Engineer: The target is a DUF1854 domain-containing protein from Paenibacillus. Its site combines an aromatic-rich loop with neighbouring strands, and the starting design is a 64-residue minibinder.

Target: MSNLVYLKQKGNRFSMSFRKEDSLHFEMGGLRYEKVKLVRTFPYSFLDQYISVRSETGEELMLISNLNVLDDASRAVVQEELKQLYMVPVIEQILSIRKQNAYYTWEVQTDFGRVTFTTENAHEHIHSIAPDRWIITDMDARKFLLADLGKLDAASKRYWQQIN

Starting binder: MKLTEKQKKQVLKKMKEMVKEDVEFANKFYKSSGEKPPTPSDFAFSESTIESLFEAIAKELKLI

Computed backbone of the complex, before any changes:
């Protein structure tokens, strides 16, 4: 039976290591895999939990229970890979929200840069996935993540309160 | 490690709740964009992912 069975039997006894060169490399228990793929088991709700590590041929090598179990270097590599794979900008700061008739114009700073977008109605465009974690969908169906409302600066929180 | 039938039901219940929450949130996203929302069958977990998820949740619940 293969190295895959060995990894699954040993579970979390070994540290997981990730590094990115020209492709994503995964190492655990002395076994190394190149060109591995990451898949979110719950891509809309539990974004950092239960991340499947798949081989180049699609077989699951391991399931990461939570990214916080990874060492700092590996966690940064995995987080960047997931960011590129799923391409959802994370709102770091709300610079302004201006109301114009039935529309709200947002100016935000994200990890992909400064973005301006519009929403029509807060309830239809803003969806809670946890108490402090929200997804905003603009008029063009672009998605933006407010990952932790409590960590936003005071000005950002004031803008948020105006529409929630 | 051997789970009781009650413990197995507990883990399964948690898995179903997580899937339901993810599907509900996905439906909100696709509805706002006009795209077809995914169904539970569109979340095609591999058999190995289902087993790994069950085990991970059992550990989180401190049953193993």
């Amino acid at each position: 039976m293969s190295n895959l069975v060995y990894l699954k039997q040993k579970g979390n006894r070994f540290s997981m290591s990730f590094r990115k060169e020209d492709s994503l490399h995964f190492e655990m228990g002395g076994l190394r895999y190149e060109k591995v793929k990451l898949v979110r088991t719950f891509p809309y709700s539990f974004l950092d939990q239960y991340i499947s590590v798949r081989s180049e041929t699609g077989e699951e090598l391991m399931l990461i229970s939570n990214l916080n179990v990874l060492d700092d270097a590996s966690r940064a590599v995995v987080q960047e890979e997931l960011k590129q794979l799923y391409m959802v900008p994370v709102i770091e700061q709300i610079l302004s929200i201006r109301k114009q008739n039935a529309y709200y114009t947002w100016e935000v700073q994200t990890d992909f840069g400064r973005v301006t977008f519009t929403t029509e109605n807060a309830h239809e465009h803003i969806h809670s996935i946890a108490p402090d974690r929200w997804i905003i969908t603009d008029m063009d169906a672009r998605k933006f993540l407010l990952a932790d409302l409590g960590k936003l600066d005071a000005a950002s929180k004031r803008y948020w309160q105006q529409i929630n | 490690m051997k789970l009781t039938e009650k413990q197995k039901k507990q883990v399964l219940k948690k898995m179903k709740e997580m899937v339901k929450e993810d599907v509900e949130f996905a439906n909100k996203f696709y509805k706002s964009s006009g795209e077809k929302p995914p169904t539970p069958s569109d979340f095609a977990f591999s058999e190995s992912t289902i087993e790994s998820l069950f085990e991970a949740i059992a550990k989180e619940l401190k049953l193993i």

Analyst: The binder's first helix lies against the target loop from T41 to F46. A connecting loop leads to its second helix, which meets target Y50, E60 and L63. All structures and binding effects here are computed predictions, not experimental findings.

Engineer: What do F25D and F45L do in the opening trial?

Analyst: Predicted binding is unchanged, so the start remains the working design. The pose shifts, but binder D25 still touches target Y44 and binder L45 still touches target T41, which may explain the tolerance.

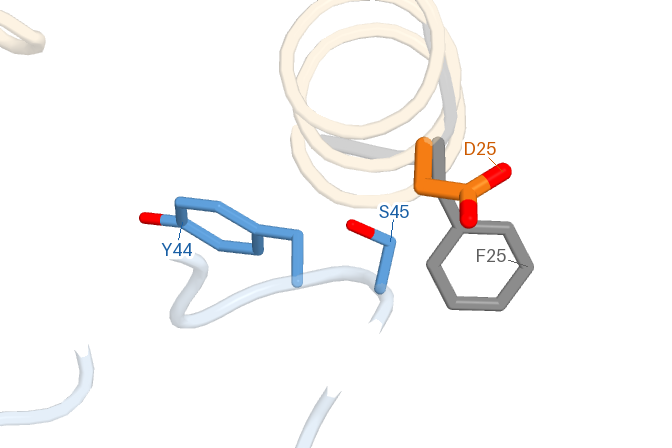
F25D near target Y44 and S45, the old binder overlaid on the new pose, with the old side chain gray, the new orange and target residues blue. Throughout, dashed lines are the polar contacts of just the one model drawn; the description keeps to bonds found in a majority of the models.

Engineer: And A56V, in the second helix?

Analyst: Predicted binding is improved, and the mutation is kept. Valine retains alanine's contact with target Y50 and also reaches target S65, while binder E60 now rests against that tyrosine. The extra methyl groups probably fill spare room.

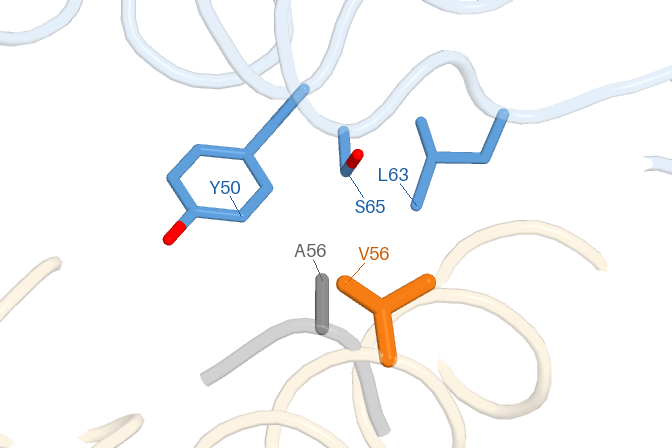
A56V with target Y50, L63 and S65.

Engineer: What about L53V with E60V?

Analyst: This pair is far inferior by the score. Binder L53 had nestled among target F42, Y50 and L63, and binder E60 had hydrogen-bonded to target Y50. The variant cannot be placed reliably, so its contacts are unknown, but valine is shorter than leucine and lacks glutamate's bonding group.

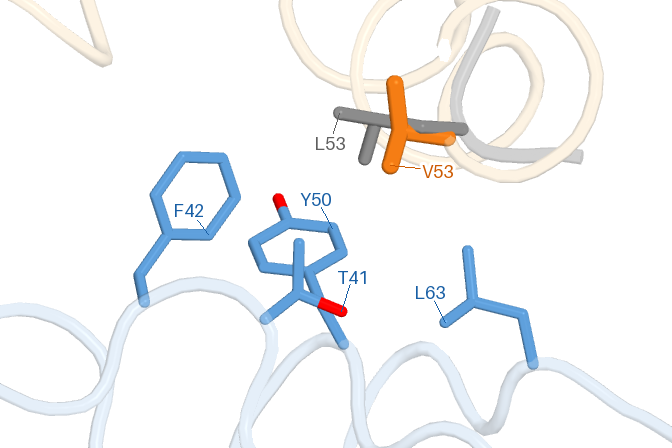
L53V overlaid on the earlier pose, with target T41, F42, Y50 and L63.

Engineer: How do F25Y and K31G fare in the first helix?

Analyst: They leave predicted binding unchanged and are not adopted. Tyrosine keeps phenylalanine's contacts with target Y44 and S45 but not I129. Binder position 31 has no lasting contact either way.

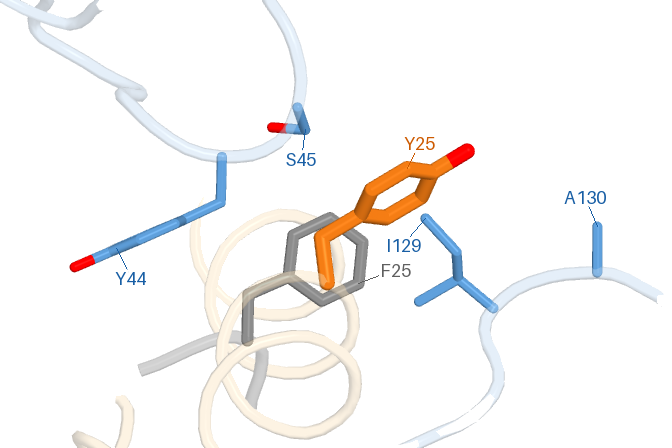
F25Y with target Y44, S45, I129 and A130.

Engineer: What comes of K28W and S52L?

Analyst: Predicted binding is reduced. Binder position 28 trades target I129 for H127 and I135. Binder L52 lies against target E60, M62 and L63 but gives up serine's hydrogen bonds to target K8 and E60. Binder S48 takes over those partners, so the contacts do not clearly explain the decline.

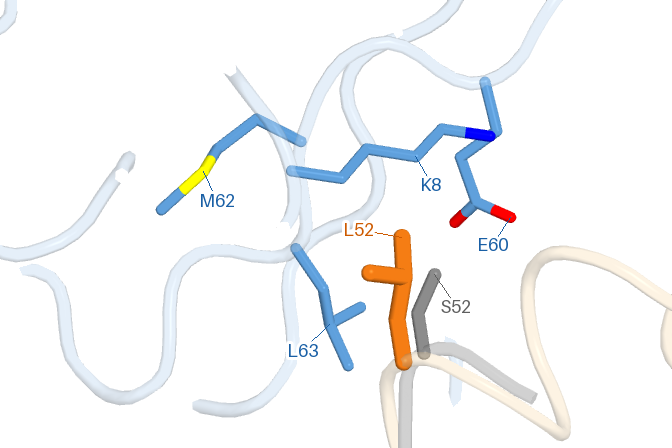
S52L with target K8, E60, M62 and L63.

Engineer: Suppose the binder takes S48H and E60Y?

Analyst: The result is inferior by the score. Binder position 48 only grazes the target before and after. Tyrosine at binder position 60 loses glutamate's hydrogen bond and packing with target Y50, which seems the likelier cost.

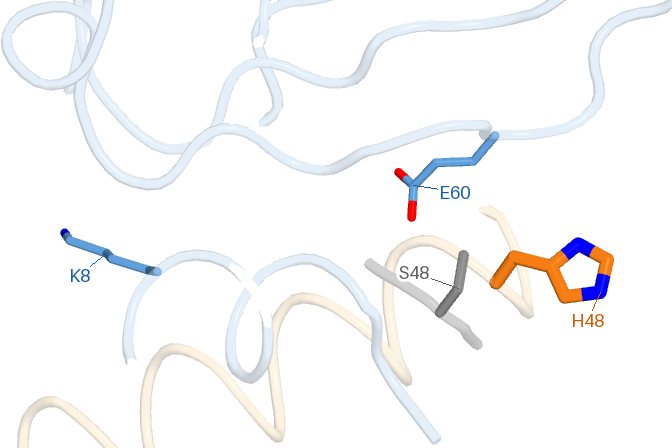
S48H with target K8 and E60.

Engineer: And D22S together with F29K?

Analyst: Predicted binding is greatly reduced, and the pose shifts. Serine still bonds to target S45 but loses aspartate's hydrogen bonds to the backbone of target Y44 and S45. Lysine forfeits the ring's contacts with target Y44, I135 and K143. Either loss could matter.

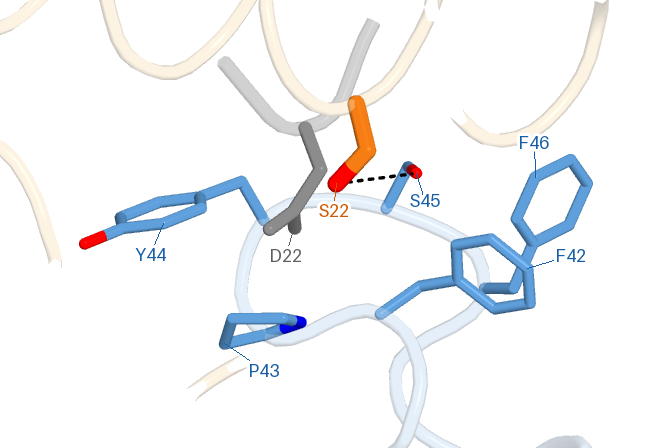
D22S with the target loop from F42 to F46.

Engineer: How does the trial of E21F and S52K turn out?

Analyst: By the score, it is inferior. Binder position 21 touches target S45 either way. Binder K52 replaces serine's hydrogen bonds with a salt bridge to target E60, while binder F29 loses target Y44. The charge pair apparently does not offset the other changes.

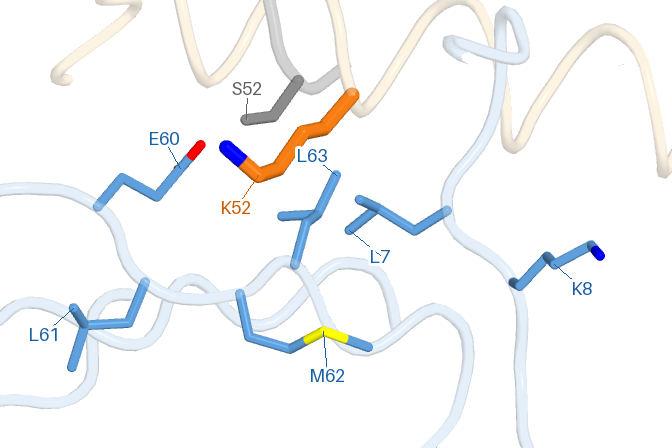
S52K with target K8, E60, M62 and L63.

Engineer: What if F25Y is paired with K28A?

Analyst: Predicted binding is improved, and both join the working design. Binder Y25 keeps target Y44, S45 and I129 and adds A130 and R133, while binder A28 still touches target I129. Since F25Y brought no gain alongside K31G, trimming the nearby lysine may let the tyrosine settle, though K28A could help by itself.

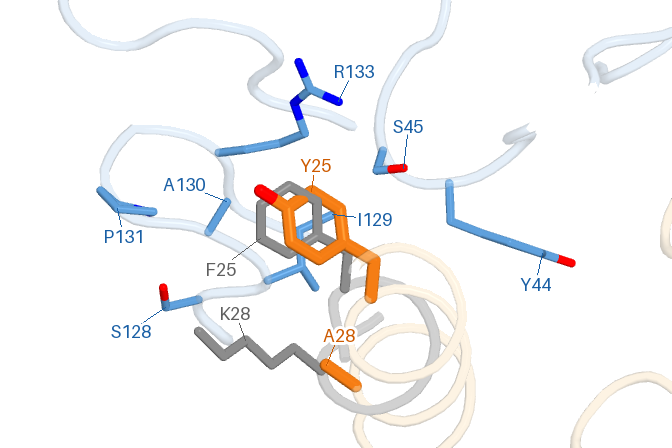
F25Y and K28A with target Y44, S45, I129, A130 and R133.

Engineer: What follows from Y30K and T49G?

Analyst: They reduce predicted binding. Binder position 30 loses its hydrogen bond and packing with target Y44, and glycine drops threonine's bonds to target R54 and E60. The pose also moves, suggesting that one or both hydroxyl-bearing residues help position the helices.

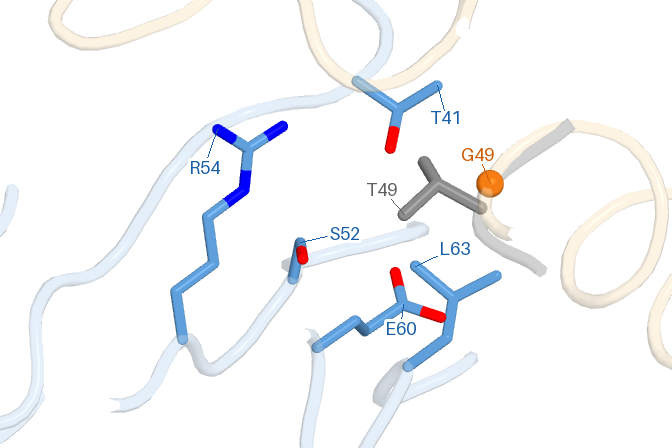
T49G with target T41, S52, R54, E60 and L63.

Engineer: How about M18I and D22E?

Analyst: That variant is inferior by the score. Isoleucine meets target F42, F46 and Y50 as methionine did, and glutamate preserves aspartate's hydrogen bonds. Yet binder I57 loses target Y50 and binder F29 loses target V88, so the altered shapes may disturb the wider fit.

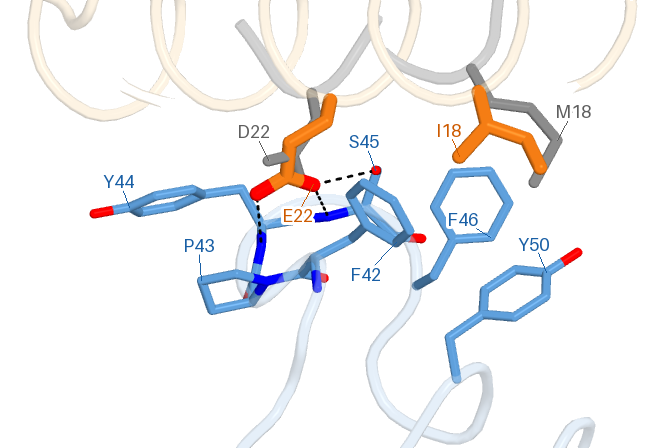
D22E and M18I with target F42, Y44, S45, F46 and Y50.

Engineer: And F29I with F43I?

Analyst: Predicted binding is reduced. In a shifted pose, binder position 29 loses target V88, and binder position 43 keeps target P43 but loses Y44. Isoleucine is hydrophobic too, but probably lacks the reach of a ring.

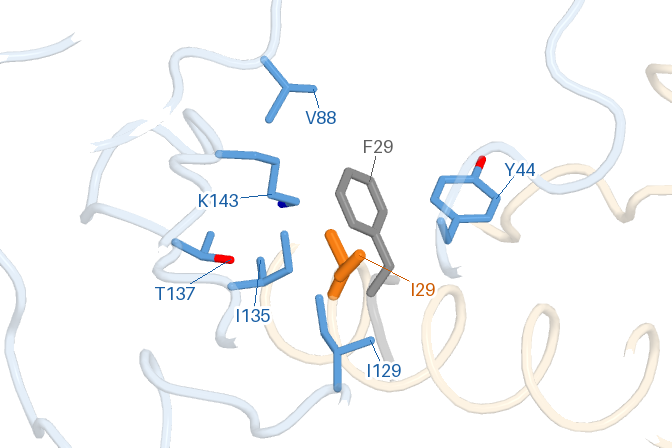
F29I with target Y44, V88, I135 and K143.

Engineer: What happens with A26V and F43W?

Analyst: The pair is superior by the score, and both are carried forward. Binder W43 stays against target P43 and hydrogen-bonds to the backbone of target T41, which phenylalanine's side chain cannot do. Both mutated positions lose target Y44, while binder V19 gains target F42. The new bond is a plausible cause, although this trial does not separate the mutations.

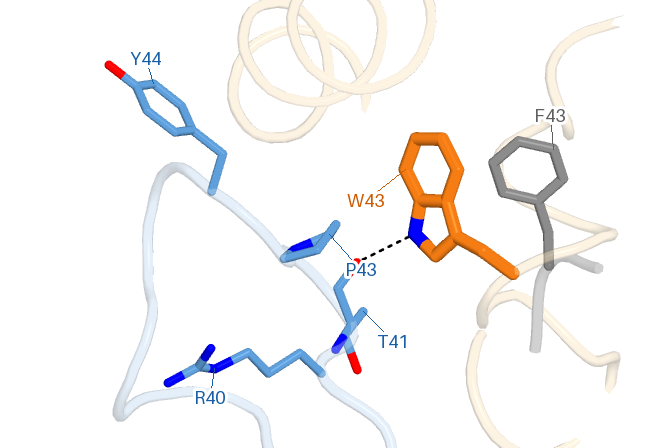
F43W with target R40, T41, P43 and Y44.

Engineer: What do E24D and A44V do?

Analyst: Predicted binding is sharply reduced. Binder E24 had only brushed target I129, whereas binder A44 had touched target T41 and bonded through its backbone to target R54. Neither replacement holds a contact, and binder W43 loses its grip too. Valine may be too bulky for this closely fitted loop.

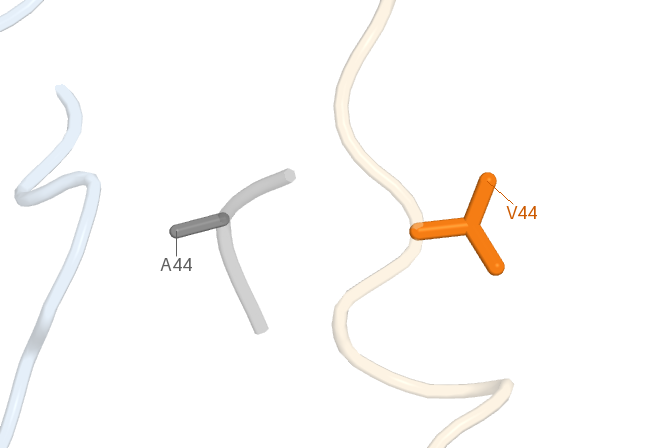
A44V, with the old binder overlaid on the new pose and no target residue near enough to draw.

Engineer: And W43V alone?

Analyst: It is far inferior by the score. Valine makes a backbone hydrogen bond to target R54, but tryptophan's bond to target T41 and packing against target P43 disappear. This single mutation suggests that the indole ring is an important anchor.

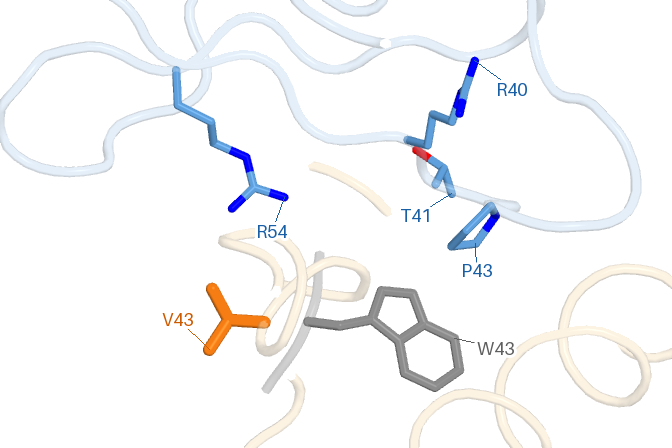
W43V with target R40, T41, P43 and R54.

Engineer: How do E21L and A28K compare with the working design?

Analyst: They are inferior by the score. Binder E21 had come to touch target Y44 and form a salt bridge with target R133; leucine only contacts target S45. Binder position 28 skims the surface in either form. The lost charge pair may be responsible, or the restored lysine.

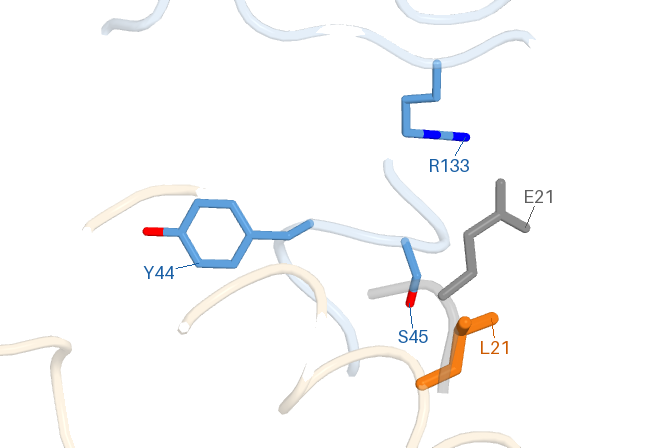
E21L with target Y44, S45 and R133.

Engineer: What does D22N do by itself?

Analyst: It greatly reduces predicted binding. Asparagine keeps target F42 and a hydrogen bond to target S45, but loses the bonds to the backbone of target Y44 and S45. With size nearly constant, the likely explanation is that backbone NH groups favor a carboxylate, whose oxygens both accept hydrogen bonds.

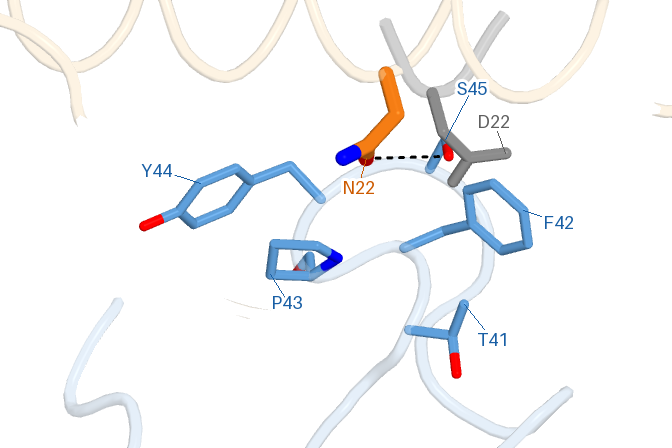
D22N with the target loop from T41 to S45.

Engineer: And D22E with K31G?

Analyst: Predicted binding is strongly reduced. Glutamate keeps aspartate's hydrogen bonds, but binder V19 loses target F42 and binder W43 loses target T41 and P43. Binder position 31 remains out of contact, and K31G was tolerated alongside F25Y. The longer acid probably displaces its neighbours, though glycine could also loosen the helix.

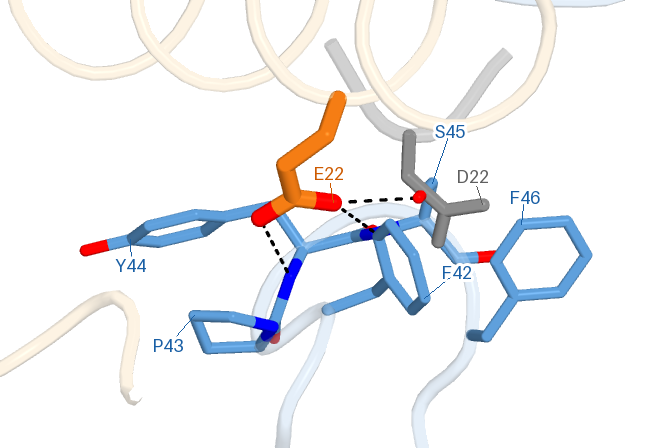
D22E with the target loop from F42 to F46.

Engineer: Which design is best overall?

Analyst: The one carrying F25Y, A26V, K28A, F43W and A56V. It is far superior to the start by the score, and its interface is predicted with confidence.

Final binder: MKLTEKQKKQVLKKMKEMVKEDVEYVNAFYKSSGEKPPTPSDWAFSESTIESLFEVIAKELKLI

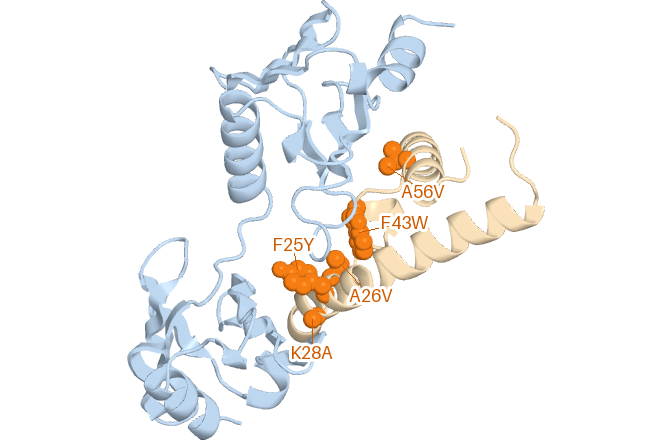
The final complex, with the target pale blue, the binder pale orange and side chains that differ from the start as orange spheres.

Engineer: So what does this target want from a binder?

Analyst: The predictions favor aspartate at binder position 22, with the charge and length to meet the backbone of target Y44 and S45. Around it, they favor hydrophobic coverage from binder M18, Y25 and F29, with binder E21 facing target R133 and probably a small residue at binder position 28. In the binder's loop, they prefer tryptophan at 43 beside a small residue at 44.

On the second helix, the favored pattern puts binder L53, V56 and I57 around target Y50, with binder E60 bonding to it and the small hydroxyl residues T49 and S52 facing target E60. Much of this rests on paired mutations, so individual preferences are tentative. The predictions argue most directly against replacing binder D22 or W43, and also discourage enlarging A44, shortening L53 or trading the binder's hydrogen bonds for bulk.